Sequence variants of a minibinder against a Leifsonia D-serine dehydratase-like protein

A binder at this site must cover nonpolar side chains while also accommodating the charged residues and backbone polar groups beside them. The target is a D-serine dehydratase-like domain-containing protein from Leifsonia, possibly a single domain of it, and the site combines helix, strand and loop. Both the structures and the binding outcomes described here come from computation, not measurement.

Target sequence: MTLTRIIPTLRCSIPEPLDATRWPAHTHPTTTDVVIAGVSLVRLADWCTTPCVHTDDDAAAVVTAVTNVTRHPGGGLDVELDADLRTIAAETSQARLIGRASPAPLCAVHAGPRLMDLPADLHPGDLVALPAHGPVTLGQVDPHRHASSGAATAEPAGHCGR

Starting minibinder, 66 residues: SEEAARFVQELMIFLLMARGIIQSPNRRERFSREEMRRRLDAVSEGELRREFTEEEIRELRRIMRQ

Predicted structure:
Amino acid sequence: MTLTRIIPTLRCSIPEPLDATRWPAHTHPTTTDVVIAGVSLVRLADWCTTPCVHTDDDAAAVVTAVTNVTRHPGGGLDVELDADLRTIAAETSQARLIGRASPAPLCAVHAGPRLMDLPADLHPGDLVALPAHGPVTLGQVDPHRHASSGAATAEPAGHCGR
Amino acid sequence: SEEAARFVQELMIFLLMARGIIQSPNRRERFSREEMRRRLDAVSEGELRREFTEEEIRELRRIMRQ
Repeated sequence: MTLTRIIPTLRCSIPEPLDATRWPAHTHPTTTDVVIAGVSLVRLADWCTTPCVHTDDDAAAVVTAVTNVTRHPGGGLDVELDADLRTIAAETSQARLIGRASPAPLCAVHAGPRLMDLPADLHPGDLVALPAHGPVTLGQVDPHRHASSGAATAEPAGHCGR
Repeated sequence: SEEAARFVQELMIFLLMARGIIQSPNRRERFSREEMRRRLDAVSEGELRREFTEEEIRELRRIMRQ
């Protein structure tokens, strides 16, 4: 379980373990992916874009893309994500890189106030998957949906923000 | 085959999106309804049964034929 943290190059051969109790039912990792009830999150992001959500009643998984990376003077990274995590019960300790297996050591990665342990070789375009408590909707994680003030009653009014 | 396995994943995503389990800012369907129907008919029953329940297969077929 801790071997992939001690010897990071093992991530290319052995999936980094995850805590299945934090993810939706029937979740398991591969060396490059997370699969939920037979659905690859890498394929989901490829076909449907990010951010995207797989949600059950008790847990959800969010797939987000890294849009910007800045090296922290102290040795970690500051990143921007295309998902807004402020209003959900995100389990950032369970965040993981998908889409590739990185041999780089983990480092502290800040997304605003959120702290994650992710490979130090992150770059824009990388995918990150993380679980959250409770059901999560796309509207909670899509920044453009949060900016829409009248969207709660969702009349398609045709006069939505251009 | 690898192509068939990829298509099964696409069917899973389609089904779960229709049920509201998967949510995405998706720009729309990657395949026309007609193309999805054709591809569904070409996948063997055995391949579908490995990934889907009988109820799910009936739901997929019903949706694609409408």

The binder initially meets the target through its first helix and the loop that follows. The helix lies against target G38, V39, S40, R43, L44, W47 and C48, while binder loop residues I21 and Q23 form backbone hydrogen bonds with a target strand at T55 and V53. Each trial mutates the best binder so far, called the baseline, and is compared with it.

Trial 1. I21V/R30E changes two loop residues. Binder I21 rests against target H54 and pairs its backbone with T55, while binder R30 contacts target W47. The modelled interaction gets stronger, and both mutations enter the baseline. V21 keeps the contacts of isoleucine, E30 has no lasting target partner, and binder R28 now meets target W47. These contacts do not clearly explain the gain, and neither mutation can be credited alone.

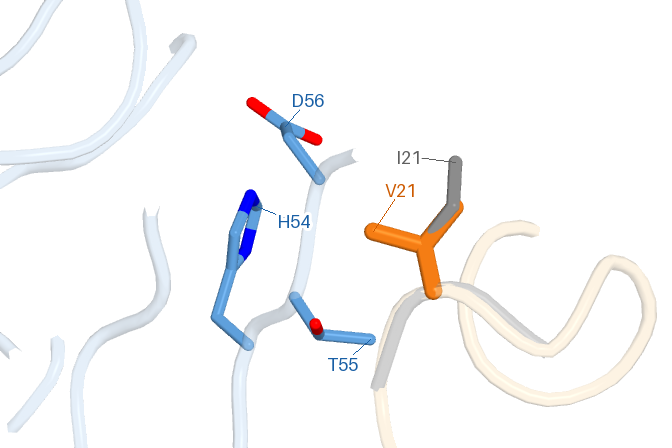
I21V beside target H54, T55 and D56, with the old side chain in gray, the new one in orange and target residues in blue. Each close-up shows one of several predicted models, with close polar atoms joined by dashes; the text counts only contacts that most of the models share.

Trial 2. Q9Y replaces a helix glutamine that hydrogen-bonds to the backbone of target G38 and S40 and lies against R43. The mutation is expected to reduce affinity, so Q9 stays. Tyrosine touches target V39 and R43 and bonds to the backbone of S40 and L44, but binder R6 loses target R43 and binder I13 loses target V39. The ring may fit only at its neighbours' expense.

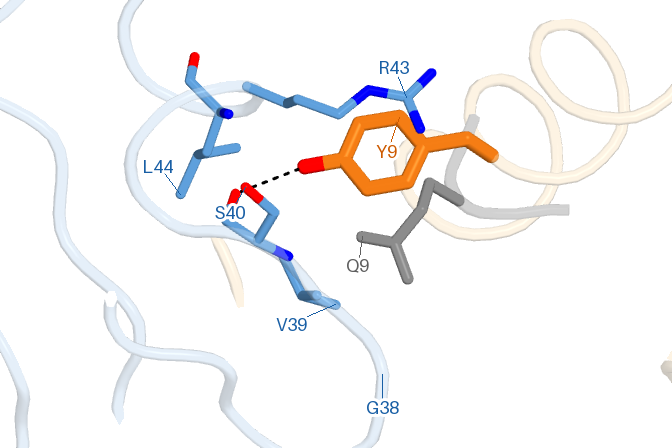
Q9Y with target G38, V39, S40, R43 and L44.

Trial 3. I13W/S24A enlarges a helix residue seated against target V39, L44 and W47, and removes the hydroxyl of a loop serine touching target C48. The modelled interaction gets far weaker, and the baseline stands. The variant cannot be placed reliably on the target. Tryptophan may be too large for the space that isoleucine fills, although S24A could also contribute.

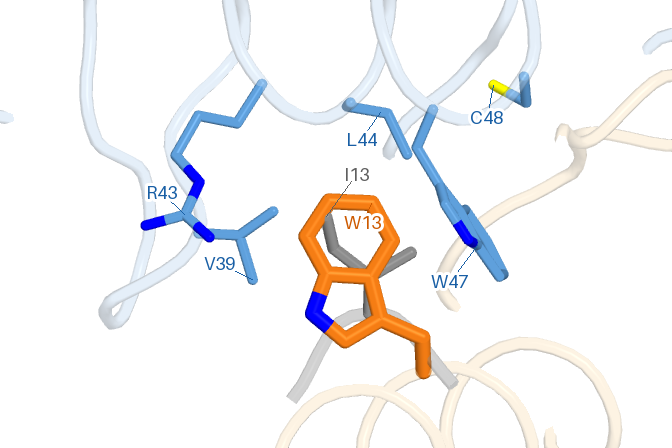
I13W with target V39, R43, L44, W47 and C48.

Trial 4. Q23K alters a loop glutamine that pairs backbones with target V53, contacts T137 and hydrogen-bonds to the backbone of L138. Predicted affinity falls sharply, and Q23 is retained. No dependable binding geometry emerges. One possible reason is that this spot suits a neutral amide, which can both donate and accept hydrogen bonds, better than a charged amine.

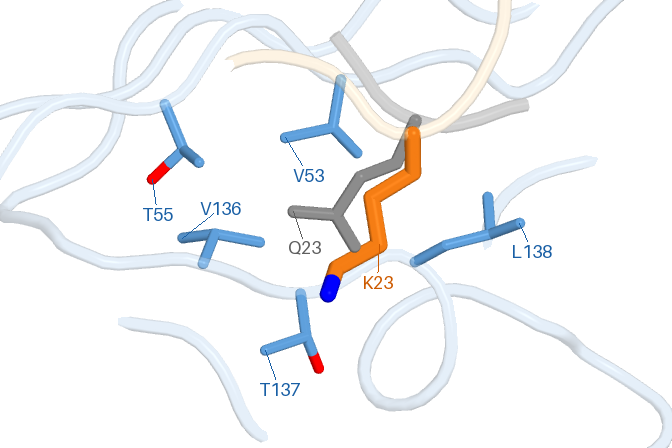
Q23K laid onto the earlier design's pose, with target V53, T55, V136, T137 and L138.

Trial 5. R6L/N26Y replaces a helix arginine lying against the like-charged target R43, and a loop asparagine whose backbone bonds to that of target G158. The modelled interaction is about as strong as before, and neither mutation is kept. L6 still touches target R43, Y26 meets target T49, and binder Q9 no longer rests on target R43. Any benefit from removing the charge repulsion seems small or offset by the other changes.

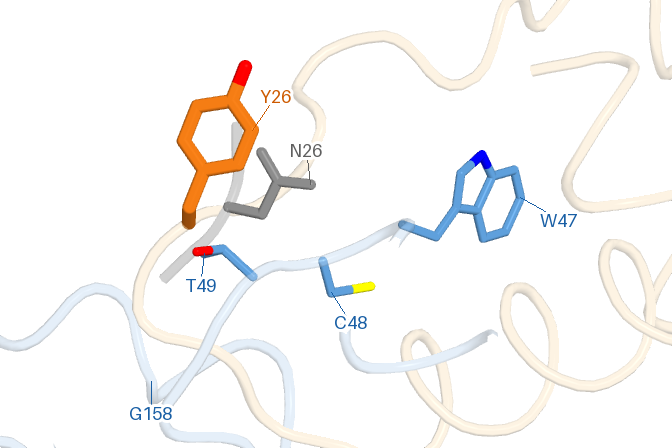
N26Y with target W47, C48, T49 and G158.

Trial 6. E10V puts a small nonpolar residue in place of a helix glutamate that contacts target W47. Expected affinity is essentially unchanged, so E10 remains. Valine also touches the tryptophan, as binder F31 now does, while binder R6 stops resting on target R43. The contact at position 10 apparently does not depend on a negative charge.

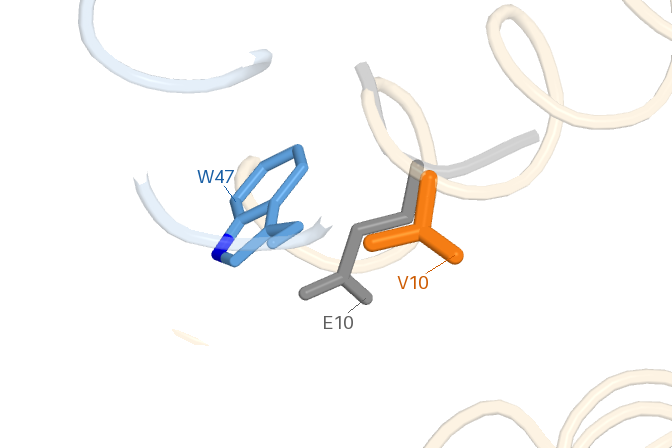
E10V with target W47.

Trial 7. M12R exchanges a helix methionine that only grazes target G38 and V39. This mutation is expected to enhance affinity and joins the baseline. Arginine settles against both residues, and binder F31 gains contact with target W47. The long arginine chain may cover this target loop more fully while leaving its charged tip in water.

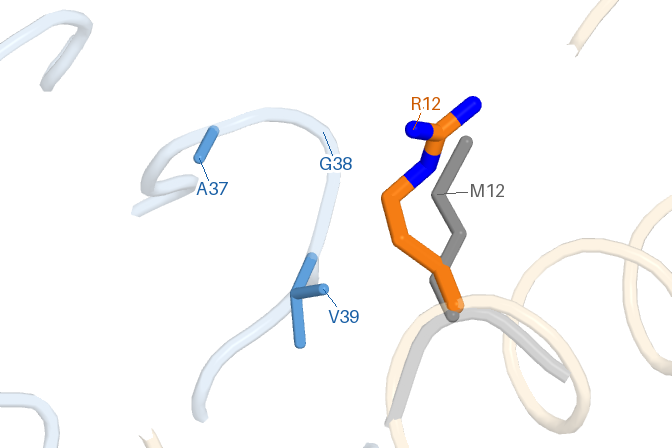
M12R with target A37, G38 and V39.

Trial 8. Q9F/F31Y removes the glutamine that touches target R43 and bonds to the G38 and S40 backbone, and adds a hydroxyl to the loop phenylalanine on target W47. The modelled interaction weakens, and both are set aside. F9 contacts target V39, R43 and W47 without those hydrogen bonds, and Y31 has no persistent target contact. Binder R6 and R12 also lose their packing on target R43 and G38, respectively. The result fits the cost of a ring seen in trial 2, though F31Y may share responsibility.

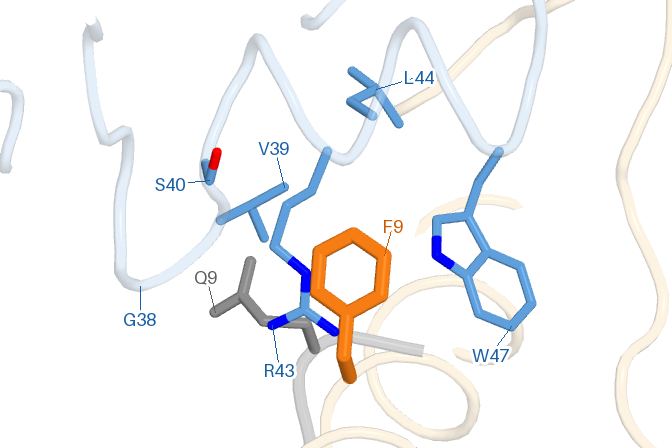
Q9F with target G38, V39, S40, R43, L44 and W47.

Trial 9. I22L moves the branch point of a loop side chain nestled against target V39 and L44. Predicted affinity stays about level, and the baseline keeps I22. Leucine retains only the L44 contact, while binder Q23 adds a hydrogen bond to the target V136 backbone and packing against L138. This nonpolar patch appears to accept either aliphatic shape.

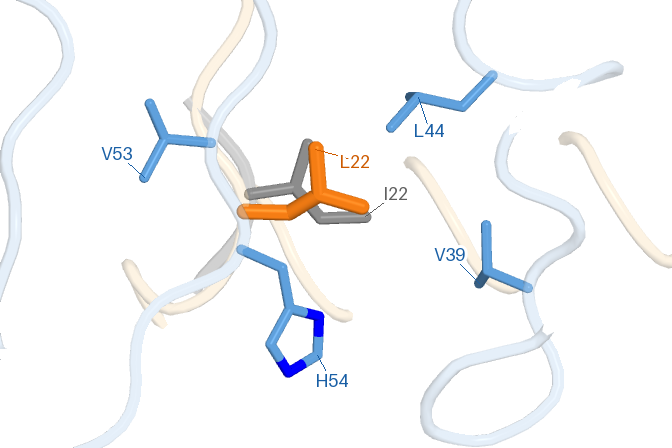
I22L with target V39, L44, V53 and H54.

Trial 10. R12M/R27A removes two binder arginines, the first lying on target G38 and V39 and the second on target C48. The pair is expected to reduce affinity, so both arginines stay. M12 reaches only target V39, and A27 makes no stable contact. A loss on restoring methionine agrees with trial 7, but the share due to R27A is unresolved.

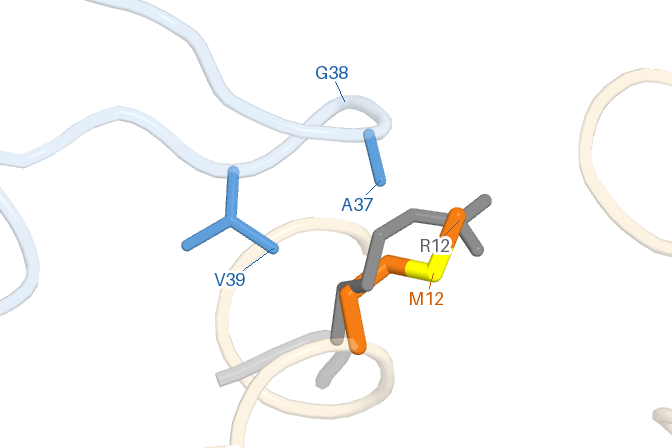
R12M with target A37, G38 and V39.

Trial 11. R28P/E30R replaces a loop arginine that brushes target D46 and W47, and a glutamate with no regular target partner. The modelled interaction becomes far stronger, making this variant the baseline. P28 sits against target C48, whereas the restored R30 makes no steady contact. Binder R6 moves from target R43 to W47, binder Q9 gains that tryptophan as F31 leaves it, and binder S24 reaches target C52. Proline may hold the loop in a favorable shape, although its effect is not separated from that of E30R.

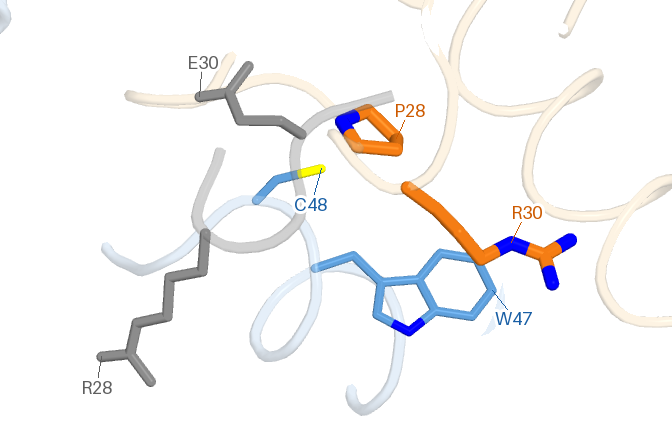
R28P/E30R with target W47 and C48, the old binder laid onto the new pose.

Trial 12. I22E introduces a carboxylate where isoleucine contacts target V39 and L44. A large loss of affinity is predicted, and I22 is kept. The variant has no well-defined placement on the target. Since leucine is tolerated here, the likely problem is the cost of taking a charge out of water and setting it against nonpolar side chains.

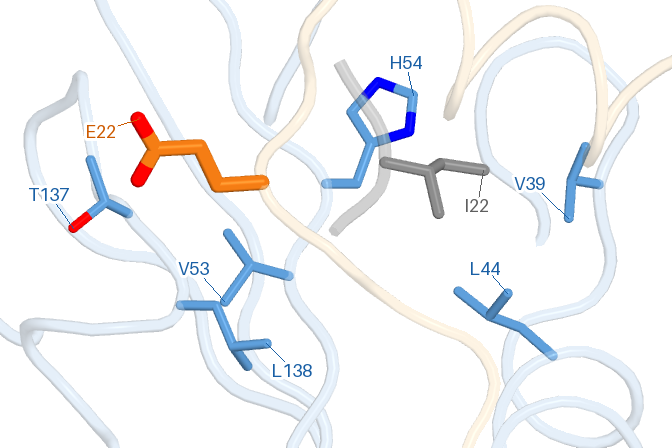
I22E laid onto the earlier design's pose, with target V39, L44, V53, H54, T137 and L138.

Trial 13. Q9K/Q23R makes two glutamines basic. Binder Q9 now bonds to the target G38 backbone and touches W47, while binder Q23 engages target V53, T137 and L138. The modelled interaction is much weaker, and neither mutation is carried forward. The binder shifts, with K9 forming a salt bridge to target D46 and R23 touching target T55 in place of its former partners. Target W47 exchanges binder R6 and E10 for R12, L16 and R27. Lost strand pairing at position 23 may outweigh the new contacts, in keeping with the poor tolerance of lysine there, but Q9K is not tested alone.

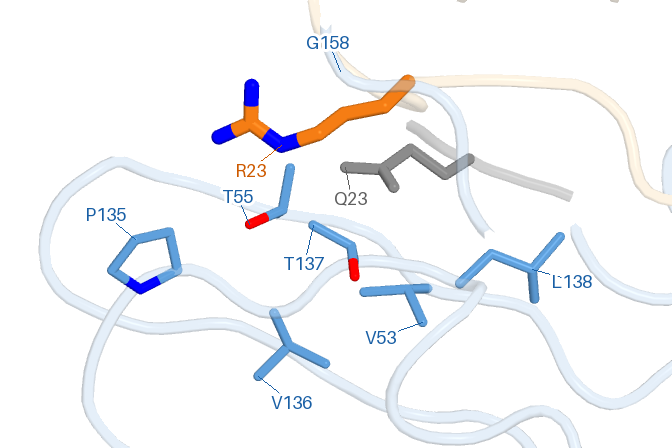
Q23R with target V53, T55, P135, V136, T137, L138 and G158.

Trial 14. I22R/P28A changes the isoleucine on target V39 and L44 together with the proline on target C48. The combination is expected to reduce affinity greatly, leaving the baseline as it is. No trustworthy bound arrangement is obtained. As in trial 12, a charge probably suits the nonpolar patch poorly, and removing proline may also loosen the loop.

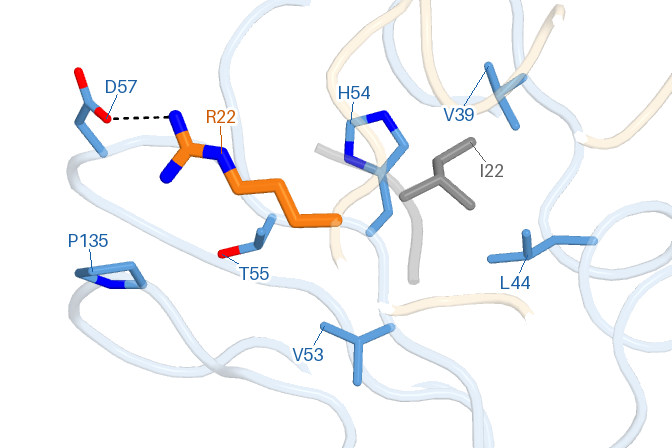
I22R with target V39, L44, V53, H54, T55, D57 and P135.

Trial 15. Q9E gives a negative charge, with little change in size, to the residue that bonds to the target G38 backbone and touches W47. The modelled interaction strengthens, and E9 enters the baseline. Glutamate forms a salt bridge with target R43, hydrogen-bonds to the S40 backbone and lies against V39, R43 and W47. The gain plausibly comes from complementing the arginine without adding bulk.

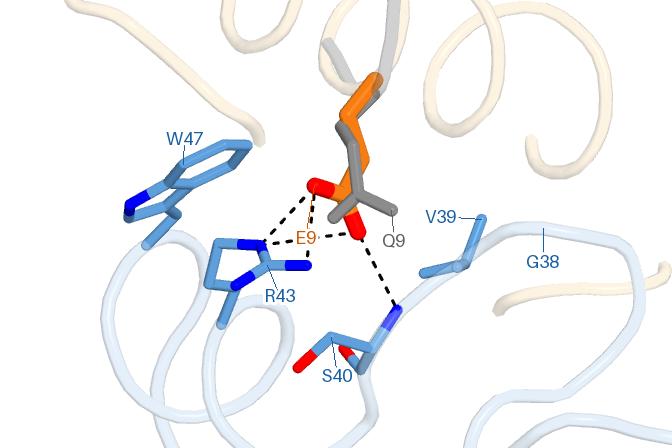
Q9E with target G38, V39, S40, R43 and W47.

Trial 16. Q23W places an indole where glutamine pairs with target V53, touches T137 and bonds to the L138 backbone. Predicted affinity drops, so Q23 remains. Tryptophan preserves the V53 pairing and leans on L138, but gives up the T137 contact and the L138 hydrogen bond. Binder M17, S24 and N26 lose contacts at target C48 or C52, while binder R30 and F31 gain target W47. Accommodating the ring seems to rearrange the loop at a net cost.

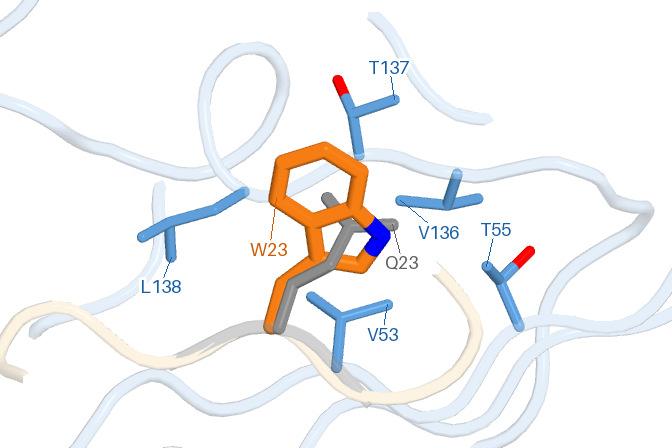
Q23W with target V53, T55, V136, T137 and L138.

Trial 17. E9W replaces the glutamate that bridges to target R43, bonds to the S40 backbone and contacts V39 and W47. The modelled interaction gets weaker, and E9 is retained. Tryptophan lies on target R43, L44 and W47 with neither polar interaction. The binder shifts and finds new contacts through F14, I22 and N26, but its R6 leaves target W47 and its R12 leaves target G38 and V39. Aromatic packing again appears a poor substitute for a compact polar group here.

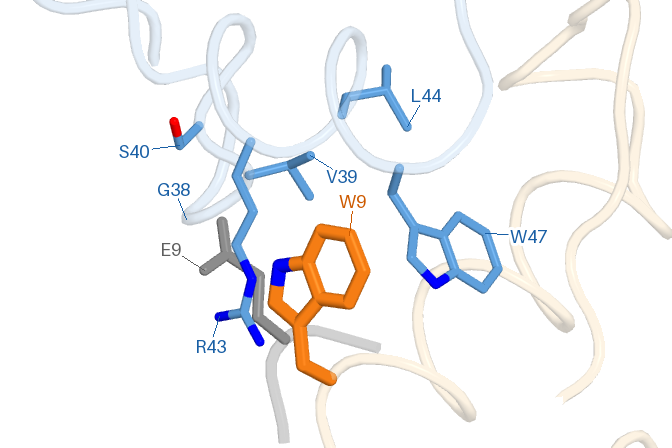
E9W with target G38, V39, S40, R43, L44 and W47.

The best design overall is that of trial 15. It carries Q9E/M12R/I21V/R28P, with position 30 back to its original arginine. Its interface is predicted with confidence, and its modelled interaction is far stronger than that of the starting design.

Final sequence: SEEAARFVEELRIFLLMARGVIQSPNRPERFSREEMRRRLDAVSEGELRREFTEEEIRELRRIMRQ

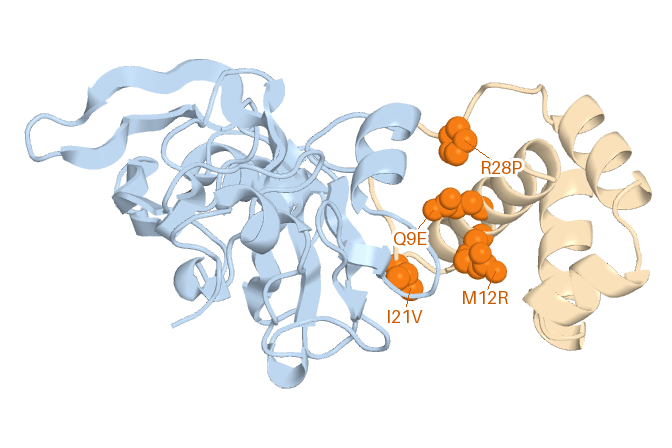
The whole final complex, with the target in pale blue, the binder in pale orange and the side chains that differ from the start as orange spheres.

For this target, the predictions favor an aliphatic centre flanked by well-matched polar contacts. Binder I13 and I22 cover target V39 and L44, with I13 also reaching W47, and leucine serves about equally at position 22. On the binder helix, the preferred residues are glutamate at 9, paired with target R43, and arginine at 12, against target G38 and V39. Position 10 accepts either glutamate or valine. In the binder loop, V21 and Q23 pair with the target strand, and glutamine, which also bonds to the target L138 backbone, fares best of the residues tried at 23. Binder M17, S24, N26 and P28 surround target C48, although the support for P28, like that for V21, comes only from paired mutations.

The predictions disfavor aromatic rings at binder position 9, charge at 22, and basic residues or tryptophan at 23. Tryptophan at 13 is also suspect, though it is not tested alone. Added bulk is best judged by the whole modelled interface, because the contacts a large side chain gains often come with losses among its neighbours.